Shaping a nanobody against a ParB N-terminal domain-containing protein

The starting design is a nanobody of 122 residues that meets its target, a ParB N-terminal domain-containing protein from Actinomycetes, with all three CDR loops and part of its framework. All structures and outcomes here are computed predictions, with no measured affinities behind them.

Target sequence: MSQREFFQFLAYRWDVTKAQQIAATLPVHRFDPQPWFGWLNAVALNEEHISTVDLDRPIIAVRLREAEGNAMIIDGWHRIARAQREGVTALPIVVLSEDQEYQVRIFGGDKPGKHGS

Starting nanobody: QVQLVESGGGLVQAGGSLRLSCAASGRTSYGFIVGWFRQAPGKERDIVAAILLRSGRTYYADSVKGRFTISRDNAKNTVYLQMNSLKPEDTAVYYCNAMNFQYDPTNSGDSWGQGTQVTVSS

The two are predicted to dock like this:
Amino acid sequence: MSQREFFQFLAYRWDVTKAQQIAATLPVHRFDPQPWFGWLNAVALNEEHISTVDLDRPIIAVRLREAEGNAMIIDGWHRIARAQREGVTALPIVVLSEDQEYQVRIFGGDKPGKHGS
Amino acid sequence: QVQLVESGGGLVQAGGSLRLSCAASGRTSYGFIVGWFRQAPGKERDIVAAILLRSGRTYYADSVKGRFTISRDNAKNTVYLQMNSLKPEDTAVYYCNAMNFQYDPTNSGDSWGQGTQVTVSS
């Protein structure tokens, strides 16, 4: 029985399980998570997960068309929280393109036909 | 390169109001999400409110719901935080910041400004 993971923020929702499948085919880069620590209180975190997450599992960011290509982190907030606690200065990350983001977006922005006039 | 500048802080009595401004300057890219944060001495920065710039959808911390309103003026590239019914526990330095994640591993905390002090007297 499969369990799909989702991330929802504001009026957007993403299929994280599908994002992970796409991310497995993409290059892994490294980034300093420190600039993101201030945003940790904006997302829902499960305290019990923070100490148990795998820091070698890449964080997933997605680029959004309506954000002029700027990215949103949709998977890995617990890893960022753990990095803050442990002083980790580099984490692996994969970035989905605007087209790939749209594939994994469940709803939000202009995706599609869900808005009334 | 976008520079975010906070203004509008000050001293106000409990029950009063202030409006904070977060003005973008420089390049046209302003970001996807702008958040207002606050930091009291010895505490972490906590998010207060956020707005999606394109849709206008908003988020509020429970402690400010019904009292604070985040908004955007597209013509001025400015985000506002209207703070009503202020309480002494709202006293803090207030910062605005964009969740503007570009793929750039050298990206730093330079996006945080000096902030604007809000002091609410009883």

Numbering is sequential along each chain, not by an antibody scheme. Binder Ile33, Phe37, Ile47 and Met99 surround the target's helical Trp39, to which binder Asn97 hydrogen bonds. In CDR1, Phe32 lies against target Tyr12, Leu64, Ala67 and Met72. In CDR3, Phe101 sits among target Phe31, Trp36, Ala61, Ala71 and Ile93. Each design is compared with the best so far, called the template.

We begin with R54K and D110S. Binder Arg54, in CDR2, lies against target Glu66 and hydrogen bonds to its backbone, while Asp110, in CDR3, has no lasting contact. The pair is predicted to stabilize the complex and becomes the template. Lys54 stays against Glu66 without the hydrogen bond, and Ser110 grazes target Pro35 and Trp36. Removing a charge near these nonpolar rings may help, but neither substitution is tested alone.

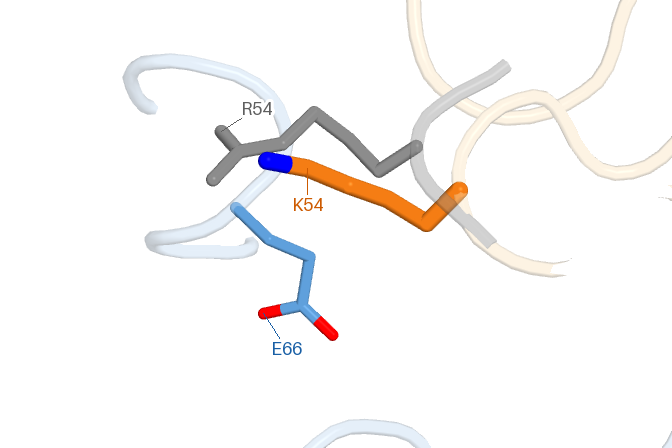
R54K beside target Glu66, with the old side chain in gray, the new one in orange and target residues in blue. Dashes in these pictures mark polar contacts in a single prediction; the text counts only contacts that most of the models share.

S108A removes the hydroxyl from a CDR3 serine that brushes target Asp32, Pro35 and Trp36. The modelled interaction is essentially unchanged, so the template stays. Alanine makes the same light contacts, suggesting that the hydroxyl contributes little.

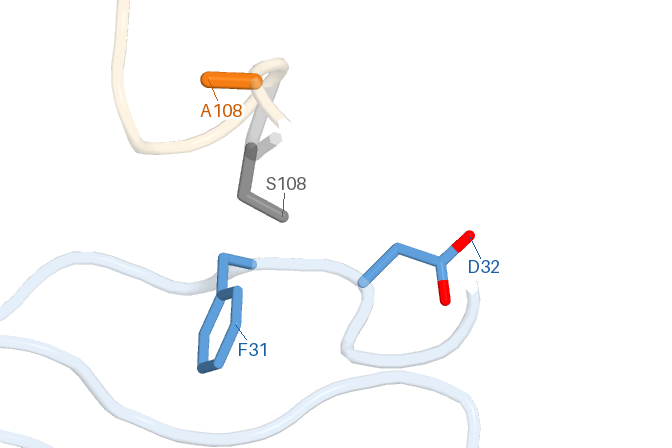
S108A with target Phe31 and Asp32.

T58V alters a CDR2 threonine that only just reaches target Leu10. It is predicted to be tolerated, without gain, and is not kept. Valine has a similar shape and makes no persistent contact, as befits a peripheral position.

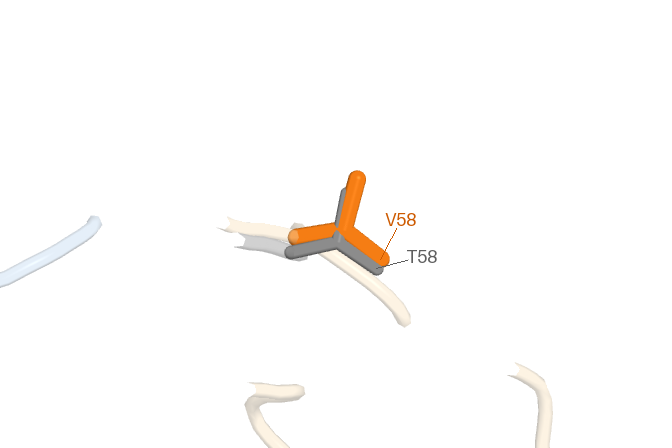
T58V, with no target residue near enough to be drawn.

F101N puts a small amide in place of a CDR3 ring that contacts target Trp36, Ala71 and Ile73, while its backbone hydrogen bonds to that of Ala71. Predicted stability hardly moves, and the template is retained. Asn101 merely grazes target Asn70, though neighboring binder Asn100 now reaches Ala71. The contacts do not explain why losing so much costs so little.

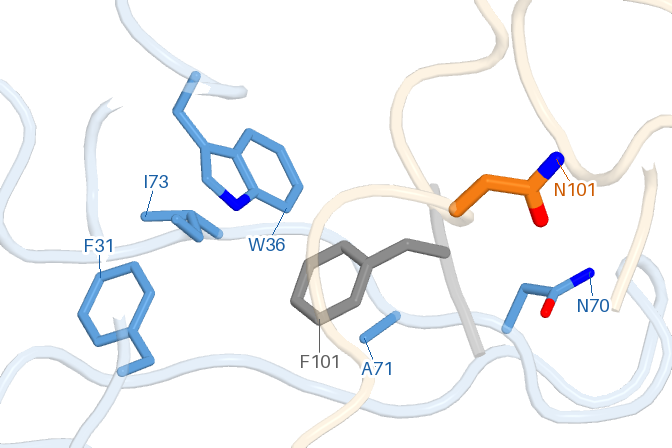
F101N with target Phe31, Trp36, Asn70, Ala71 and Ile73.

S29F and F32N both change CDR1. Binder Ser29 rests on target Glu68, and Phe32 on Tyr12, Leu64, Glu66, Ala67 and Met72. The modelled interaction gets weaker, and the pair is dropped. Phe29 finds no stable partner, Asn32 only skims target Asn70, and binder Ile33 and Leu52 lose target Phe9 and Leu10, respectively. Taking the ring off a largely hydrophobic patch is the likelier cause, although the two effects are not separated.

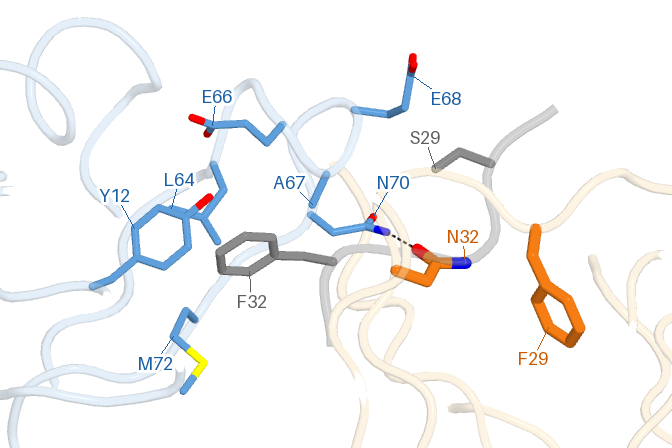
F32N and S29F with target Tyr12, Leu64, Glu66, Ala67, Glu68 and Met72.

S29K places a positive charge where the binder's serine meets target Glu68. This is predicted to be neutral, so serine remains. Lys29 does form a salt bridge with Glu68, but exposed ion pairs often gain little over their interactions with water, which may be the case here.

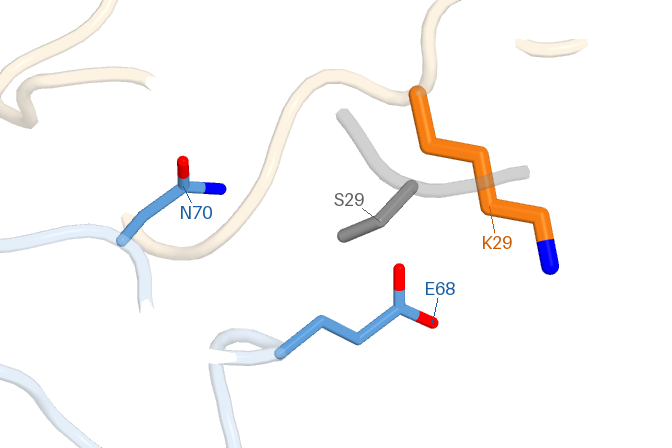
S29K with target Glu68 and Asn70.

G31I adds a branched side chain to CDR1, where glycine lightly touches target Ala67 and Asn70. The substitution is predicted to be advantageous and enters the template. Ile31 itself has no steady contact. Instead, binder Ser29 gains a hydrogen bond to target Glu68, and Tyr30 settles against Glu68 and Asn70, while some contacts elsewhere lapse. Replacing a flexible glycine may favor a useful loop shape.

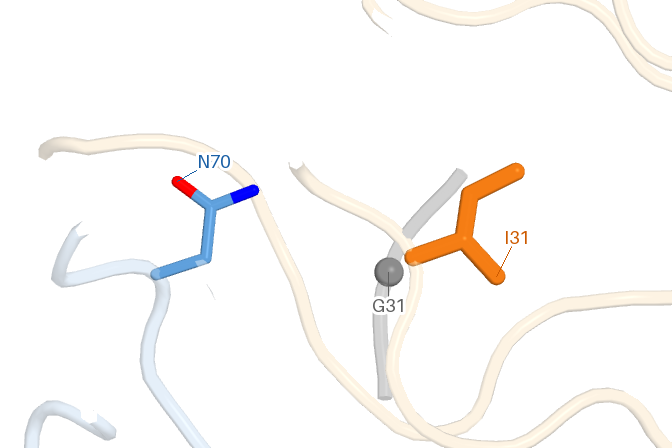
G31I beside target Asn70.

Y103G removes a CDR3 ring that contacted target His29 and Val95 at the start but now only brushes Arg63. The modelled interaction gets stronger, and glycine is carried forward. Gly103 grazes target Asn70, and no contact is gained elsewhere. Perhaps the loop turns more easily, but the contacts offer no explanation.

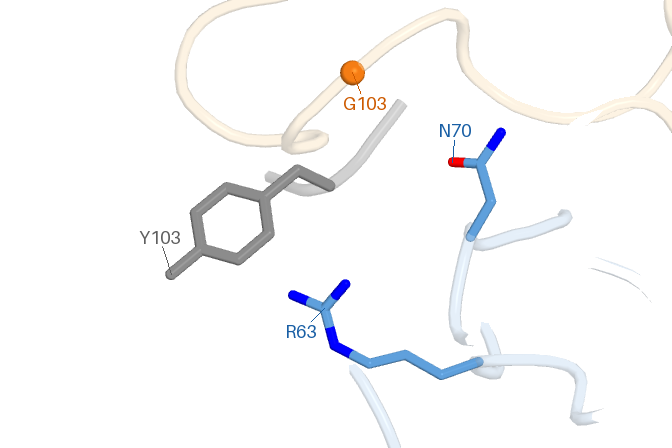
Y103G with target Arg63 and Asn70.

The next design combines F32L, F101E and S108A. Binder Phe32 covers target Tyr12, Leu64, Glu66 and Met72. Phe101 touches Phe31, Trp36, Ala71 and Ile73 and pairs with the Ala71 backbone, while Ser108 has no regular partner. The combination is predicted to be severely damaging and is discarded. No reliable pose emerges, so new contacts cannot be described. Losing both aromatic rings at once may be too much.

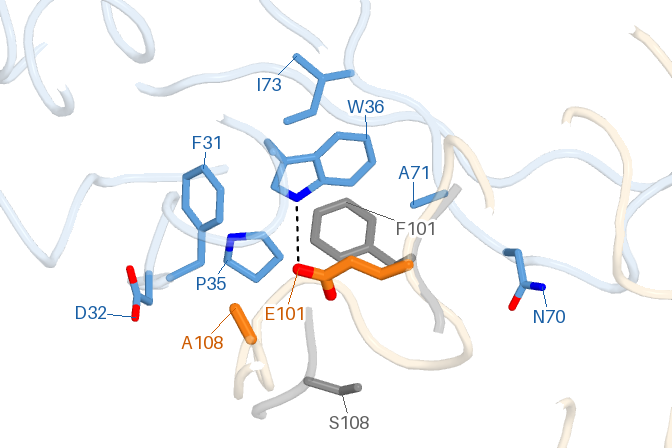
F101E and S108A with target Phe31, Asp32, Pro35, Trp36, Ala71 and Ile73.

G109T replaces a CDR3 glycine that makes no sustained contact with the target. It is predicted to destabilize the complex, so glycine stays. Thr109 just reaches target Pro35, the pose shifts, and binder Ser29 and Tyr30 lose Glu68. A side chain that branches next to the backbone may suit this part of the loop poorly.

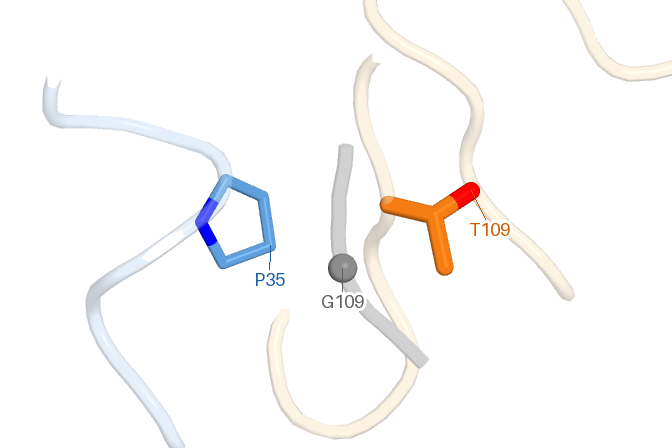
G109T beside target Pro35.

F101E and S108A return, now with P105I in CDR3. Binder Phe101 still lies among target Phe31, Trp36, Ala71 and Ile73, Pro105 rests on Val95, and Ser108 is free. This time the prediction is a more stable complex, and all three join the template. In a shifted pose, Ile105 contacts target Trp36, Ala71 and Ile93. Glu101 lies against Asn70 and Ala71, hydrogen bonding to the latter's backbone, and Ala108 meets Trp36. Isoleucine seems to take over the hydrophobic role of Phe101. The contrast with the earlier F101E and S108A design could reflect adding Ile105, keeping Phe32, or both.

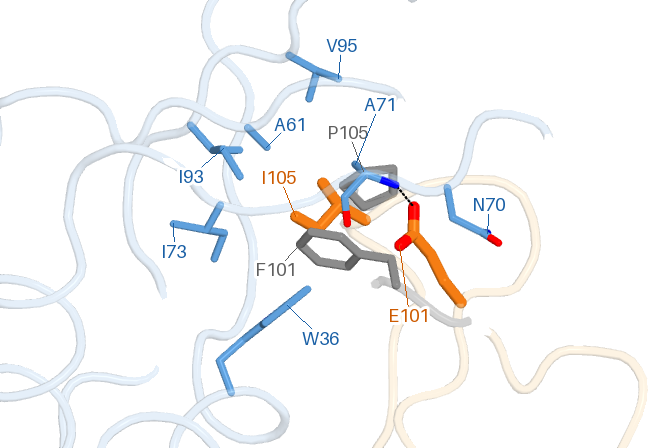
F101E and P105I with target Trp36, Ala61, Asn70, Ala71, Ile73, Ile93 and Val95.

F32M, I105T and G109S are made together. In this pose binder Phe32 touches target Asn70, Ile105 meets Trp36, Ala71 and Ile93, and Gly109 skims Pro35. The modelled interaction gets much weaker, and none is kept. Met32 and Ser109 preserve their predecessors' contacts, whereas Thr105 loses Ala71. A smaller, polar residue plausibly suits that hydrophobic patch badly, though the other substitutions may share the cost.

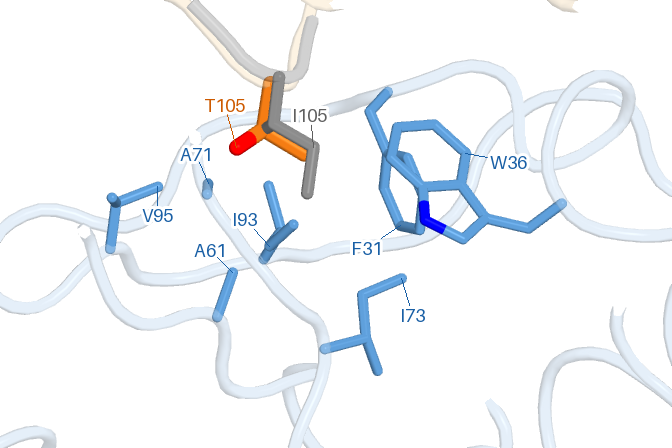
I105T with target Phe31, Trp36, Ala71, Ile73 and Ile93.

S55D and R57G alter CDR2, and E101F accompanies them. Binder Ser55 touches target Glu66, Arg57 touches target Tyr12 and Gly109, and Glu101 sits against Asn70 and Ala71. The set is predicted to be damaging, and the template holds. Asp55 hydrogen bonds to Tyr12, Gly57 keeps only faint contacts, and Phe101 reaches Trp36, Ala71 and Ile93. An acid near target Glu66, or a looser CDR2, might outweigh the restored ring.

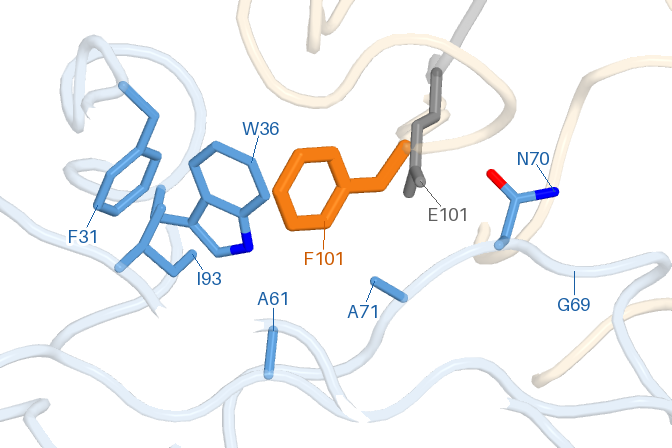
E101F with target Phe31, Trp36, Asn70, Ala71 and Ile93.

L52Y enlarges a CDR2 leucine that lies on target Leu10 and Tyr12. Predicted stability falls, so leucine is retained. Tyr52 keeps both partners, adds Met72 and hydrogen bonds to the Leu10 backbone, but binder Arg57 loses Tyr12, and Met99 and Glu101 also give up contacts. The larger ring may gain its contacts by displacing others.

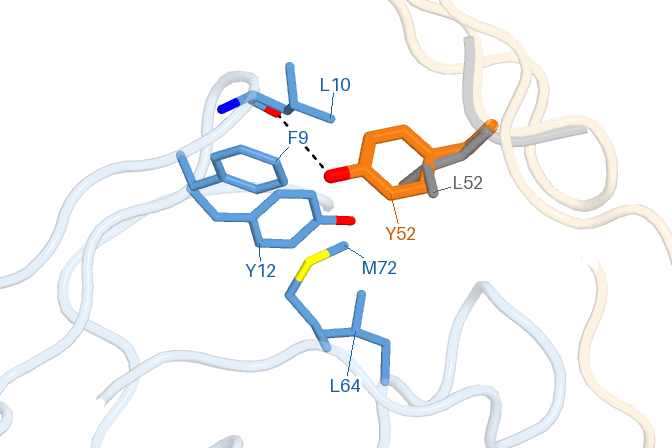
L52Y with target Phe9, Leu10, Tyr12, Leu64 and Met72.

M99I changes the CDR3 methionine lying against target Pro35, Trp36 and Trp39. The modelled interaction strengthens, and this design becomes the template. Ile99 has the same partners, while binder Phe32 gains target Ala67, Ala71 and Met72. A shorter, stiffer hydrophobic side chain may fit the tryptophans better and let Phe32 settle in.

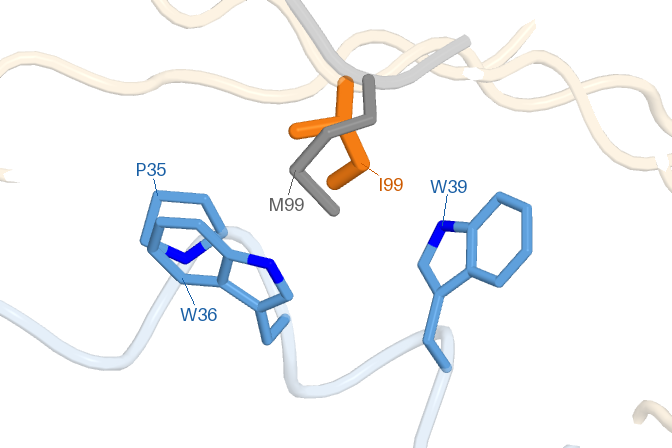
M99I with target Pro35, Trp36 and Trp39.

G109W introduces a large ring where the binder's glycine grazes target Pro35. It is predicted to be tolerated but no better, and is left out. Trp109 likewise only grazes Pro35. Bulk alone therefore seems unlikely to explain the earlier threonine result.

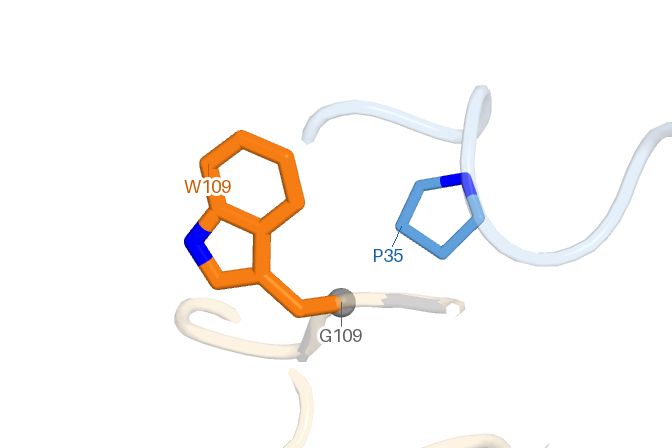
G109W beside target Pro35.

R57A, E101Y and S110V come together. Binder Arg57 touches target Tyr12 and Gly109, Glu101 touches Asn70 and Ala71, and Ser110 touches Pro35. They also hydrogen bond to the backbones of target Gly109, Ala71 and Pro35, respectively. The trio is predicted to stabilize the complex and is adopted. Ala57 makes only slight contacts, Tyr101 adds Trp36 while keeping the Ala71 hydrogen bond, and Val110 rests on Pro35. Binder Asp104 gains a salt bridge to target Arg63. Better nonpolar coverage of Pro35 and Trp36 is a plausible reason, but no single substitution can be credited.

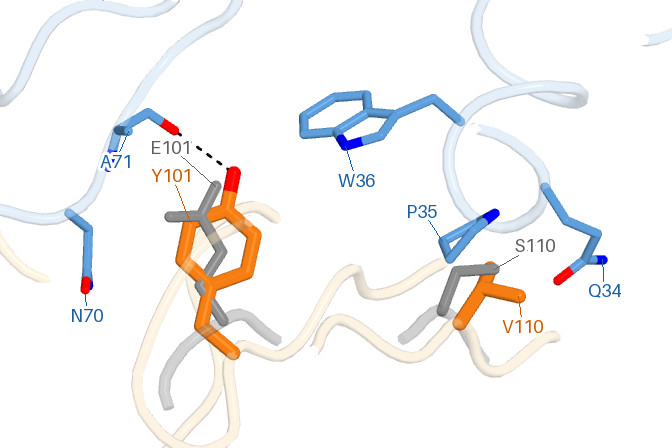
E101Y and S110V with target Gln34, Pro35, Trp36, Asn70 and Ala71.

This design is the best overall, with a confidently modelled interface and a predicted interaction far stronger than at the start. Relative to the starting nanobody, it carries G31I, R54K, R57A, M99I, F101Y, Y103G, P105I, S108A and D110V.

Final nanobody: QVQLVESGGGLVQAGGSLRLSCAASGRTSYIFIVGWFRQAPGKERDIVAAILLKSGATYYADSVKGRFTISRDNAKNTVYLQMNSLKPEDTAVYYCNAINYQGDITNAGVSWGQGTQVTVSS

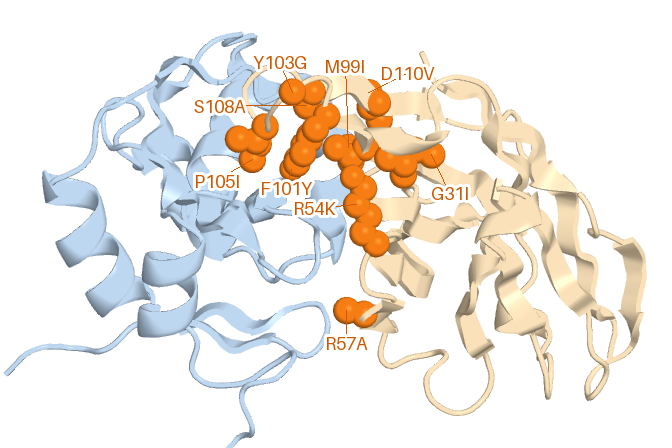
The whole final complex, with the target in pale blue, the binder in pale orange and side chains that differ from the start as orange spheres.

For this target, the predictions favor hydrophobic coverage of Pro35, Trp36 and Trp39, supplied by binder Ile33, Phe37, Ile47, Ile99 and Val110. They favor isoleucine at binder position 105, against target Phe31, Ala71, Ile73 and Ile93, and leucine at 52, against Leu10. Phe32 is best kept, since every design replacing it fares worse, although each has other substitutions too. Position 101 is more flexible, with tyrosine in the best design covering Trp36 and bonding to the Ala71 backbone. Isoleucine at 31 and glycine at 103 are favored, perhaps for loop shape.

Polar contacts complete the modelled interface: binder Asn97 with target Trp39, Asp46 with Asn41, Lys54 with Glu68, and Asp104 with Arg63. The predictions argue against tyrosine at 52 and threonine at 109 and, less directly, against a polar residue at 105. They also show that an added salt bridge or hydrogen bond need not improve a design.